Engineer: The binder covers a patch of strands, loops and neighbouring helices on a YdhG-like domain-containing protein from Bacteroidota.

The target is: MIVNYNEAYNQGMRMNTTISSFAEYLQNIPEESKPKLLELMAIIKEAVPQAEEGISYGIPTYKYLGGLVAVGATKKHVAFYVMSNSVLNHFENQLIGMDYATGTIRFKFDGVLPKNLIQEIVKIRVEDNEYIYSQRKTKKK

The starting minibinder, 66 residues long, is: MTELEKAFDKYEANPTEETQKELERVANELFEKHGLPPLEPYRPEDDFEEYMAAVMQRENEIEQNQ

Backbone model:
């Protein structure tokens, strides 16, 4: 039996799998994170069903007239990327006691997602993108 | 594929100090090109998740200002 050390080494060291869909992403995250991430994705889908779903920088992203929000999972939490510190500051009283920083809110696997807050955040992000888009179209006329 | 996306893919495929520094360099070059100051890419204990959140947010702001 001939063992190919180069192939075994390359397989073990090669982590370059280009994930291209939400379904592919979900197959490659910790099992304990999947229920909470799916729940978060469903909340966002309900709020902005028209958003284009894709993968950027290895994580699920939502686009609507530009980058809108993104989500992801680690071994410790599910992350909701709001992509706007000013939006998080707007909701600061509702975020008391929550784990957030740098345009990101983190949720534990065993907690209850704040559905109404998440949907209000998504709505403001939609309104922001619509406003910016309208300003660019106005300048081109 | 952008240079920033290429640098991220290289880091994700082979996460070393060198590939991380290259990702940070490419990100800051993009920011400088658009008149933005460099994003501090690290604090010694900073999570890569936090860094990429800042990068994605900054890239979106650049796209929206073109």
């Amino acid at each position: 039996m001939i063992v190919n050390y180069n192939e075994a080494y390359n397989q073990g060291m090669r982590m370059n799998t280009t994930i291209s869909s939400f379904a592919e992403y979900l197959q490659n995250i910790p099992e304990e994170s999947k229920p909470k991430l799916l729940e978060l994705m469903a909340i966002i889908k309900e709020a902005v069903p028209q958003a284009e779903e894709g993968i950027s920088y290895g994580i699920p992203t939502y686009k609507y007239l530009g980058g809108l929000v993104a989500v992801g999972a680690t071994k410790k939490h599910v992350a909701f990327y709001v992509m706007s510190n000013s939006v998080l500051n707007h909701f600061e009283n509702q975020l008391i006691g929550m784990d957030y920083a740098t345009g990101t809110i983190r949720f534990k696997f065993d907690g209850v997602l704040p559905k109404n807050l998440i949907q209000e955040i998504v709505k403001i992000r939609v309104e922001d993108n619509e406003y910016i888009y309208s300003q660019r179209k106005t300048k081109k006329k | 594929m952008t240079e920033l996306e290429k640098a991220f893919d290289k880091y994700e495929a082979n996460p070393t100090e060198e590939t991380q520094k290259e990702l940070e360099r490419v990100a800051n070059e993009l920011f400088e090109k658009h008149g933005l100051p460099p994003l501090e890419p690290y604090r010694p204990e900073d999570d890569f998740e936090e860094y990429m959140a800042a990068v994605m947010q900054r890239e979106n702001e650049i796209e929206q200002n073109q």

How do they meet?

Analyst: The binder's first helix leans on target Y57, while its third runs across target Y57, Y81 and M83. Every structure and outcome here comes from prediction, with no affinity measured. Each step alters the template, meaning the best design so far.

Engineer: Binder T2, in a loop, grazes target Y57. What does T2S do to predicted affinity?

Analyst: Nothing meaningful, so the template stays. Serine grazes the same ring, suggesting that threonine's methyl group adds little.

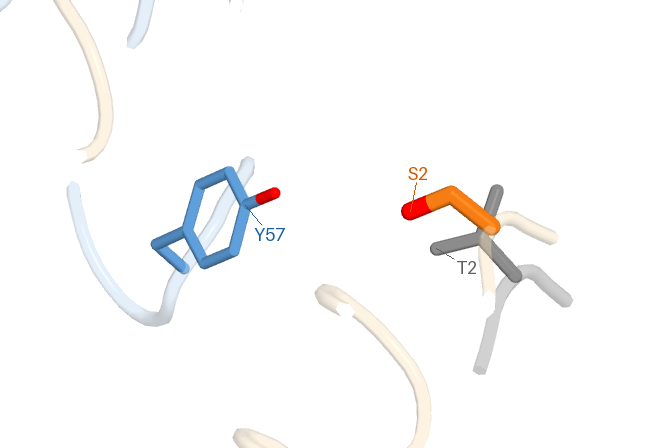
T2S beside target Y57, with the old side chain gray, the new one orange and the target blue. Only one of the repeated predictions is pictured each time, with dashes for its possible hydrogen bonds; the text follows the consensus of the predictions, so the two can differ.

Engineer: In the first helix, E5 rests on target Y57 and A13 on target M15. In the third, E50 forms a salt bridge with target R106. With E5A, A13L and E50R, does the modelled binder hold on any differently?

Analyst: Yes, it is predicted to lose hold. It docks differently, with A5 and L13 making little contact, and R50 hydrogen-bonding to target S56 near the positive target K63. Charge reversal may hurt, but it isn't isolated.

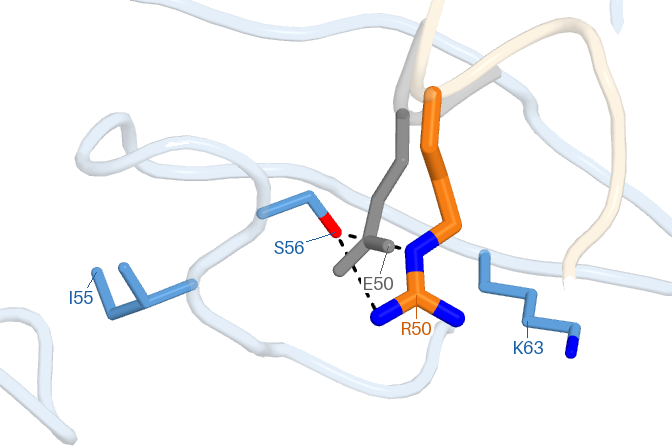
E50R with target I55, S56 and K63, the old binder overlaid on the new pose.

Engineer: Loop residue L39 has no lasting contact. In the third helix, Q57 meets target M83 and S84, and Q64 meets target N129 and I132. Might L39M, Q57W and Q64A be expected to weaken binding?

Analyst: No, better binding is predicted, and all three enter the template. W57 spreads over target M83, S84, N85 and T102, A64 only brushes the target, and M39 stays clear. The pose shifts, and binder E49 trades target H77 and R106 for Y25 and I59. Broader packing may help, though no single change earns the credit.

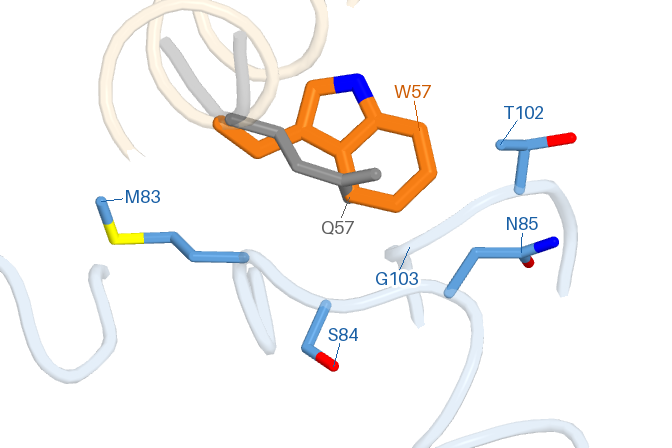
Q57W with target M83, S84, N85 and T102.

Engineer: Third-helix E49 now hydrogen-bonds to target Y25 and Y81. What does E49Q do to affinity?

Analyst: It raises predicted affinity and is kept. Glutamine retains both bonds and adds one to the backbone of target A73, while binder E50 gains a bond to target Y81. The amide can donate hydrogen bonds as well as accept them, which may suit this site.

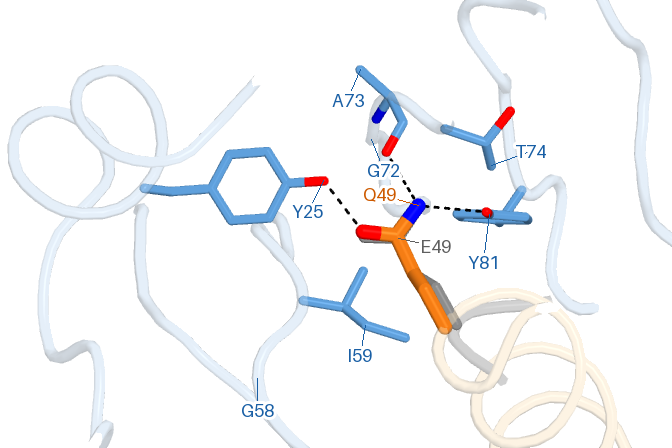
E49Q among target Y25, I59, A73 and Y81.

Engineer: Loop residue D47 lies against target T74, and third-helix E61 skims target M83 and S84. Do D47T and E61H alter the binder's hold?

Analyst: Yes, the predicted hold is far weaker. In a different pose, T47 sits by target G66 and G67, and H61 by target M13 and T74. Either change could be responsible.

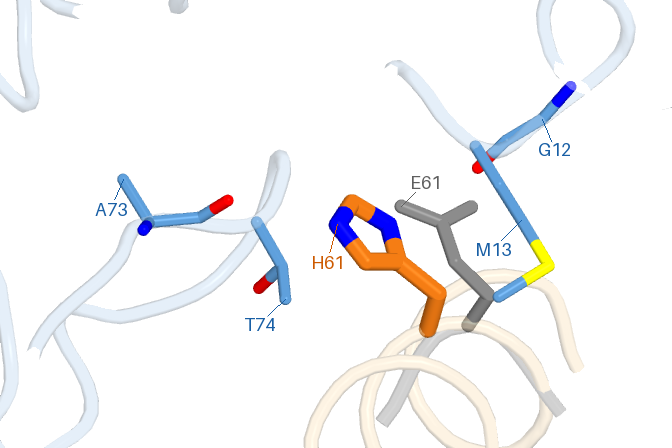
E61H with target G12, M13, A73 and T74, the old binder overlaid on the new pose.

Engineer: Third-helix E59 presses against target Y57 and hydrogen-bonds to it. Might E59I bind more poorly?

Analyst: Yes, poorer binding is expected. Isoleucine makes no stable contact, probably because it lacks glutamate's reach and polar tip.

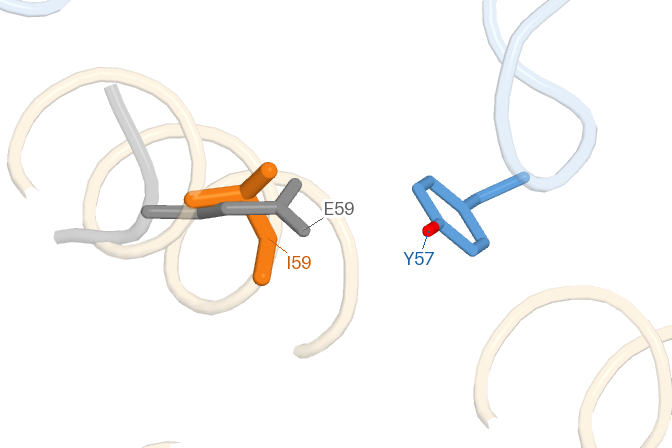
E59I beside target Y57.

Engineer: First-helix L4 touches target Y57. In the third helix, N60 brushes target G67, M83 and R125, and E63's backbone bonds to target R136. What do L4H, N60S and E63Y do to affinity?

Analyst: They sharply lower predicted affinity. H4 hydrogen-bonds to target Y57, S60 makes only glancing contact, and Y63 lies against target R136 without the backbone bond. These contacts don't explain so large a drop.

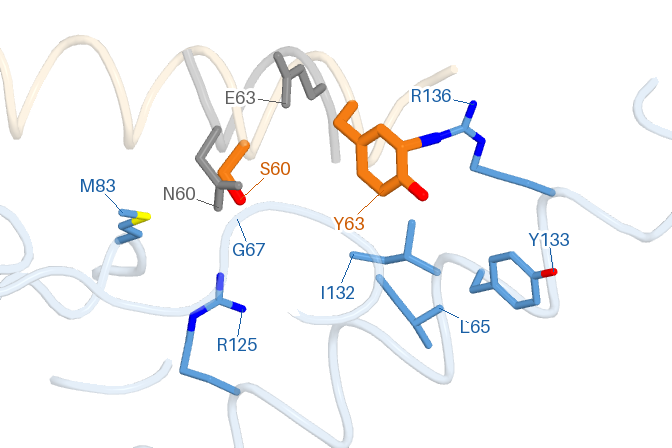
N60S and E63Y with target G67, M83, R125 and R136.

Engineer: First-helix F8 sits against target Y57, and W57 covers target M83, S84, N85 and T102. If we swap in F8Y and W57Q, does the binder hold on differently?

Analyst: Yes, it is predicted to hold on better, and both carry forward. Y8 keeps the ring contact and hydrogen-bonds to the backbone of target Y57 and G58. The restored Q57 touches target M83 and bonds to N85. These polar contacts plausibly help, but their contributions can't be separated.

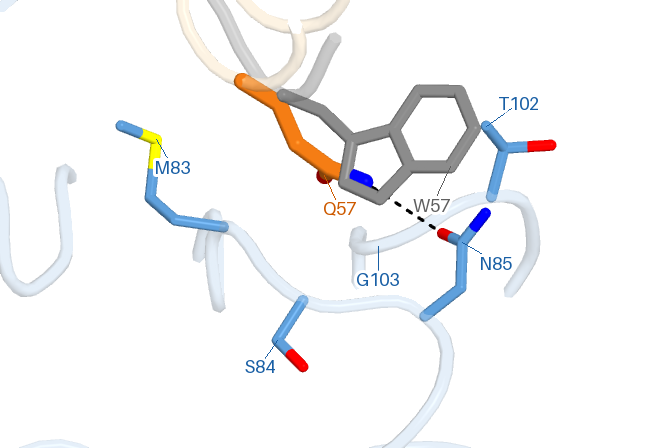
W57Q with target M83, S84, N85 and T102.

Engineer: Binder E5 and Y8 both touch target Y57. Might E5R with Y8F bind more poorly?

Analyst: No, similar binding is expected, and the template stands. Both new residues still touch that tyrosine, though the hydroxyl's backbone bonds vanish. Those bonds may be dispensable, or arginine may compensate.

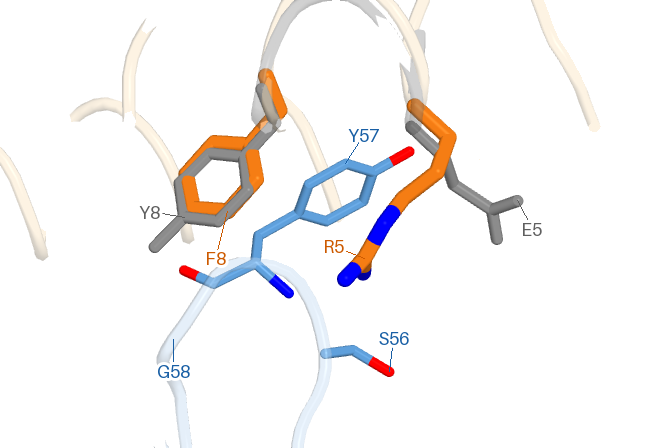
Y8F and E5R with target S56, Y57 and G58.

Engineer: Binder Q49 bonds to target Y25 and Y81, while A64 contacts target I132 and R136. What do Q49E and A64M do to affinity?

Analyst: Computed affinity holds steady, so neither is kept. E49 preserves both tyrosine bonds, and M64 reaches target L65, N129 and I132. Since glutamine earlier outperforms glutamate, methionine's extra packing might be offsetting a loss.

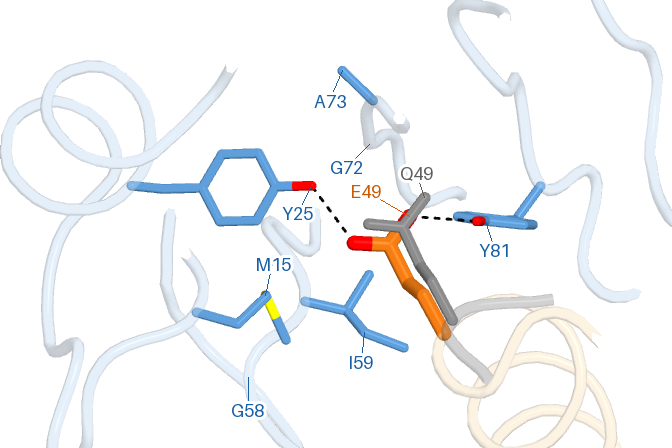
Q49E among target Y25, I59, A73 and Y81.

Engineer: With Q49N and E59M replacing the binder's links to target Y25, Y81 and Y57, does it hold on differently?

Analyst: Yes, it loses much of its predicted hold. N49 touches target I59 but bonds to neither Y25 nor Y81, and M59 finds no regular partner. Asparagine seems too short, and methionine lacks a good hydrogen-bonding tip.

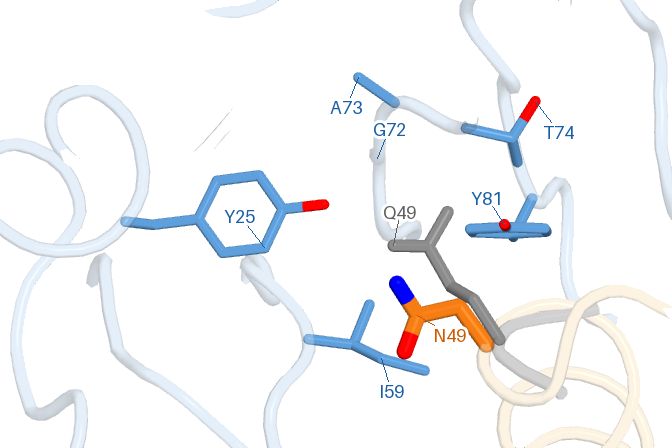
Q49N with target Y25, I59 and Y81.

Engineer: Binder D47 rests on target T74. Might D47H alone weaken binding?

Analyst: Yes, weaker binding is expected. The binder docks differently, with H47 against target G66. The variant containing D47T also moves, so an acidic residue here may help set the pose.

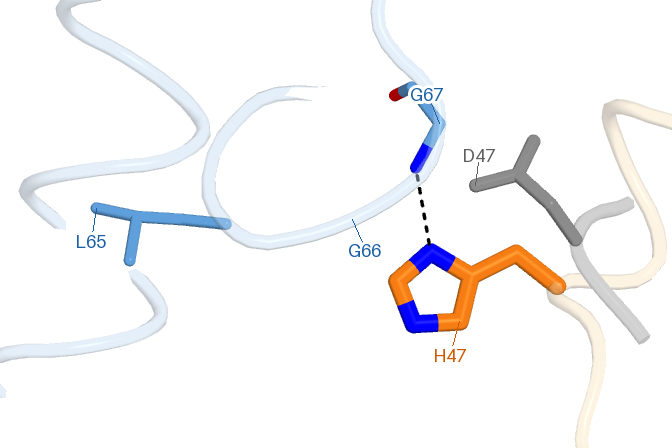
D47H with target L65, G66 and G67, the old binder overlaid on the new pose.

Engineer: Third-helix M56 nestles among target Y57, I59, T61 and M83. Binder E59 bonds to target Y57, and E63 to target R136. What do M56F, E59K and E63W do to affinity?

Analyst: Predicted affinity falls steeply. F56 exchanges target I59 for S56, K59 and W63 retain their positions' hydrogen bonds, and binder A64 loses its bond to target R136. A rigid ring or reversed charge may fit badly, but the contacts leave the cause unclear.

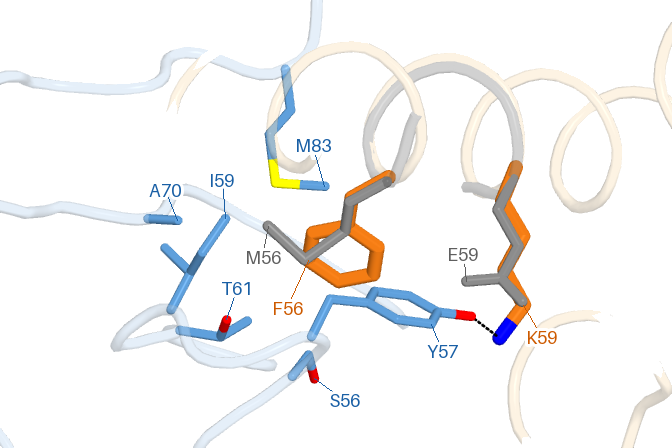
M56F and E59K with target S56, Y57, I59, T61 and M83.

Engineer: Third-helix M52 leans on target Y57, and Q57 meets target M83 and N85. If we swap in M52F and Q57Y, is the hold any different?

Analyst: Yes, the modelled hold is much weaker. The pose shifts, neither ring settles against the target, and binder N60 loses its bond to target G67. Bulk at binder position 57 seems an incomplete explanation, since tryptophan fits there in an earlier template.

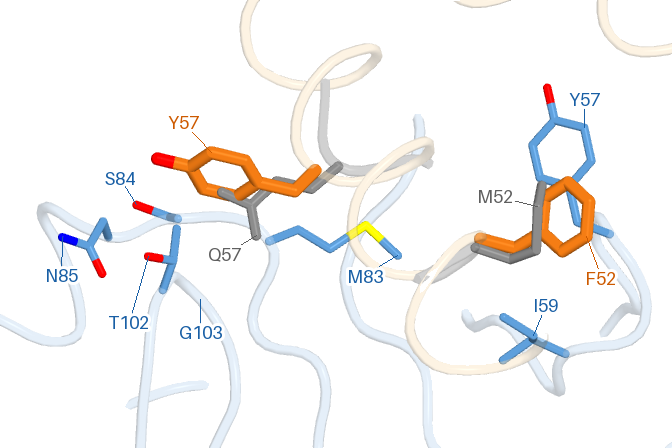
Q57Y and M52F with target Y57, I59, M83 and N85.

Engineer: Binder E5 touches target Y57, and Q49 bridges target Y25 and Y81. Might E5D with Q49L bind more poorly?

Analyst: Yes, that is the prediction. D5 trades packing for a hydrogen bond to target Y57. L49 fits against target I59, G72, A73 and Y81 but cannot bond to the tyrosines, suggesting that filling this space is not enough, though E5D may contribute.

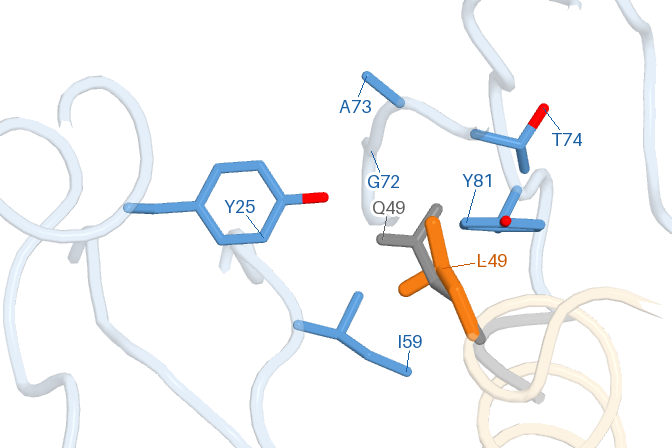
Q49L among target Y25, I59, G72, A73 and Y81.

Engineer: Binder L4 and E59 contact target Y57, and D47 contacts target T74. What do L4I, D47E and E59D do to affinity?

Analyst: They greatly lower computed affinity. I4 and E47 keep their partners, while D59 still bonds to target Y57 but no longer packs against it. Length may matter there, although that alone hardly explains the size of the loss.

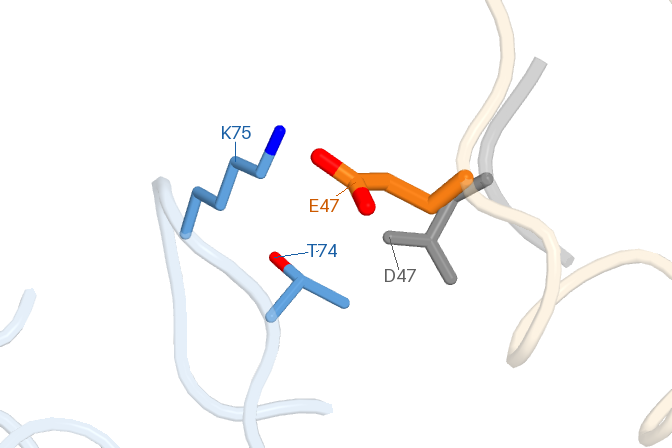
D47E beside target T74 and K75.

Engineer: Binder E5 touches target Y57, Q57 bonds to target N85, and N60 to the backbone of target G67. Do E5W, Q57N and N60S change the hold?

Analyst: Yes, the predicted hold weakens. W5 bonds to target Y57, N57 to target S84 and N85, and S60 to target M83. The lost bonds, from binder N60 to target G67 and binder A64 to target R136, may matter more than the new ones.

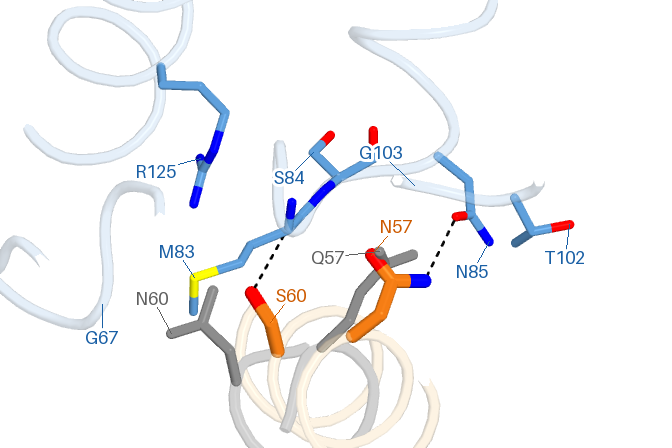
Q57N and N60S with target G67, M83, S84 and N85.

Engineer: Binder Q49 and Q57 between them bond to target Y25, Y81 and N85. Might Q49A with Q57A bind more poorly?

Analyst: No, binding is predicted to be similar, and the template stays. The pose differs, however, with A49 on target M83 and A57 on target I59 and Y81, so this says little about the glutamines' value in the template's pose.

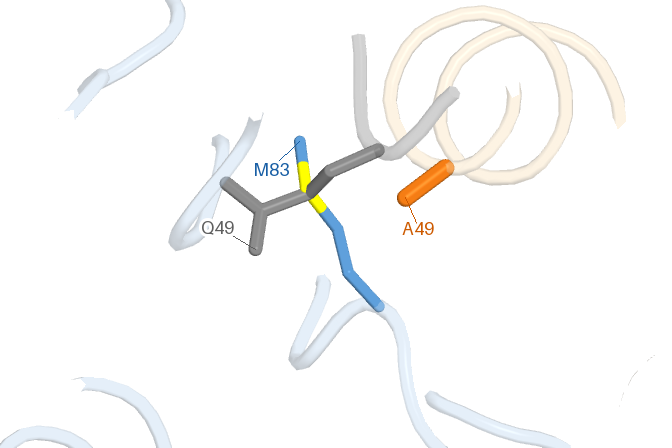
Q49A with target M83, the old binder overlaid on the new pose.

Engineer: Binder L4 rests on target Y57, and N60 on target G67 and M83. What do L4F and N60Q do to affinity?

Analyst: They lower predicted affinity. Both keep the same partners, including the backbone bond to target G67, so the contacts offer no clear reason.

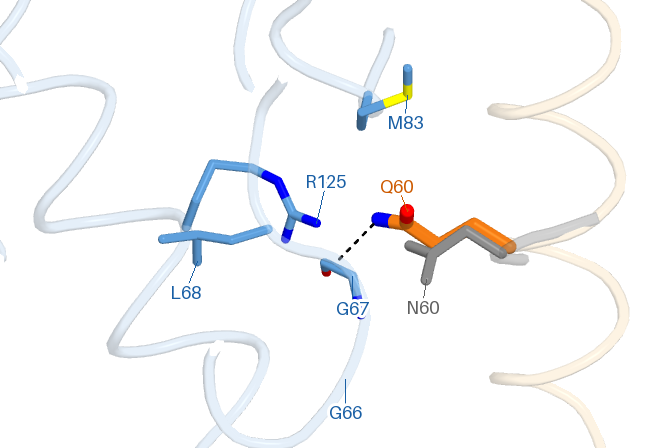
N60Q with target G67, M83 and R125.

Engineer: Which design comes out best overall?

Analyst: The template carrying F8Y, L39M, E49Q and Q64A, which is predicted to bind far better than the start, with a confidently modelled interface.

Its sequence is: MTELEKAYDKYEANPTEETQKELERVANELFEKHGLPPMEPYRPEDDFQEYMAAVMQRENEIEANQ

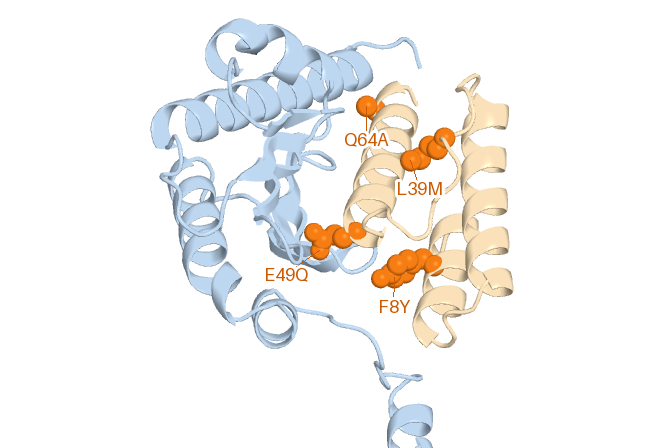
The final complex, with the target pale blue, the binder pale orange and side chains that differ from the start as orange spheres.

Engineer: What does this target want from a binder?

Analyst: The predictions favor surrounding target Y57 with binder L4, E5, M52, an aromatic ring at position 8, and E59, which both packs and hydrogen-bonds. Along the third helix, they favor small A53 against target Y81 and flexible, nonpolar M56 between target Y57, I59 and M83.

Polar side chains of suitable length complete the modelled interface: Q49 for target Y25 and Y81, E50 for target H77 and R106, Q57 for target N85, and N60 for the backbone of target G67. In the binder's loop, D47 sits on target T74.

The predictions argue most directly against isoleucine at binder position 59 and histidine at 47. Evidence from combined changes also discourages asparagine or leucine at 49, charge reversal at 50 or 59, phenylalanine at 52 or 56, and resizing 59 or 60. Extra contacts alone do not ensure better predicted binding.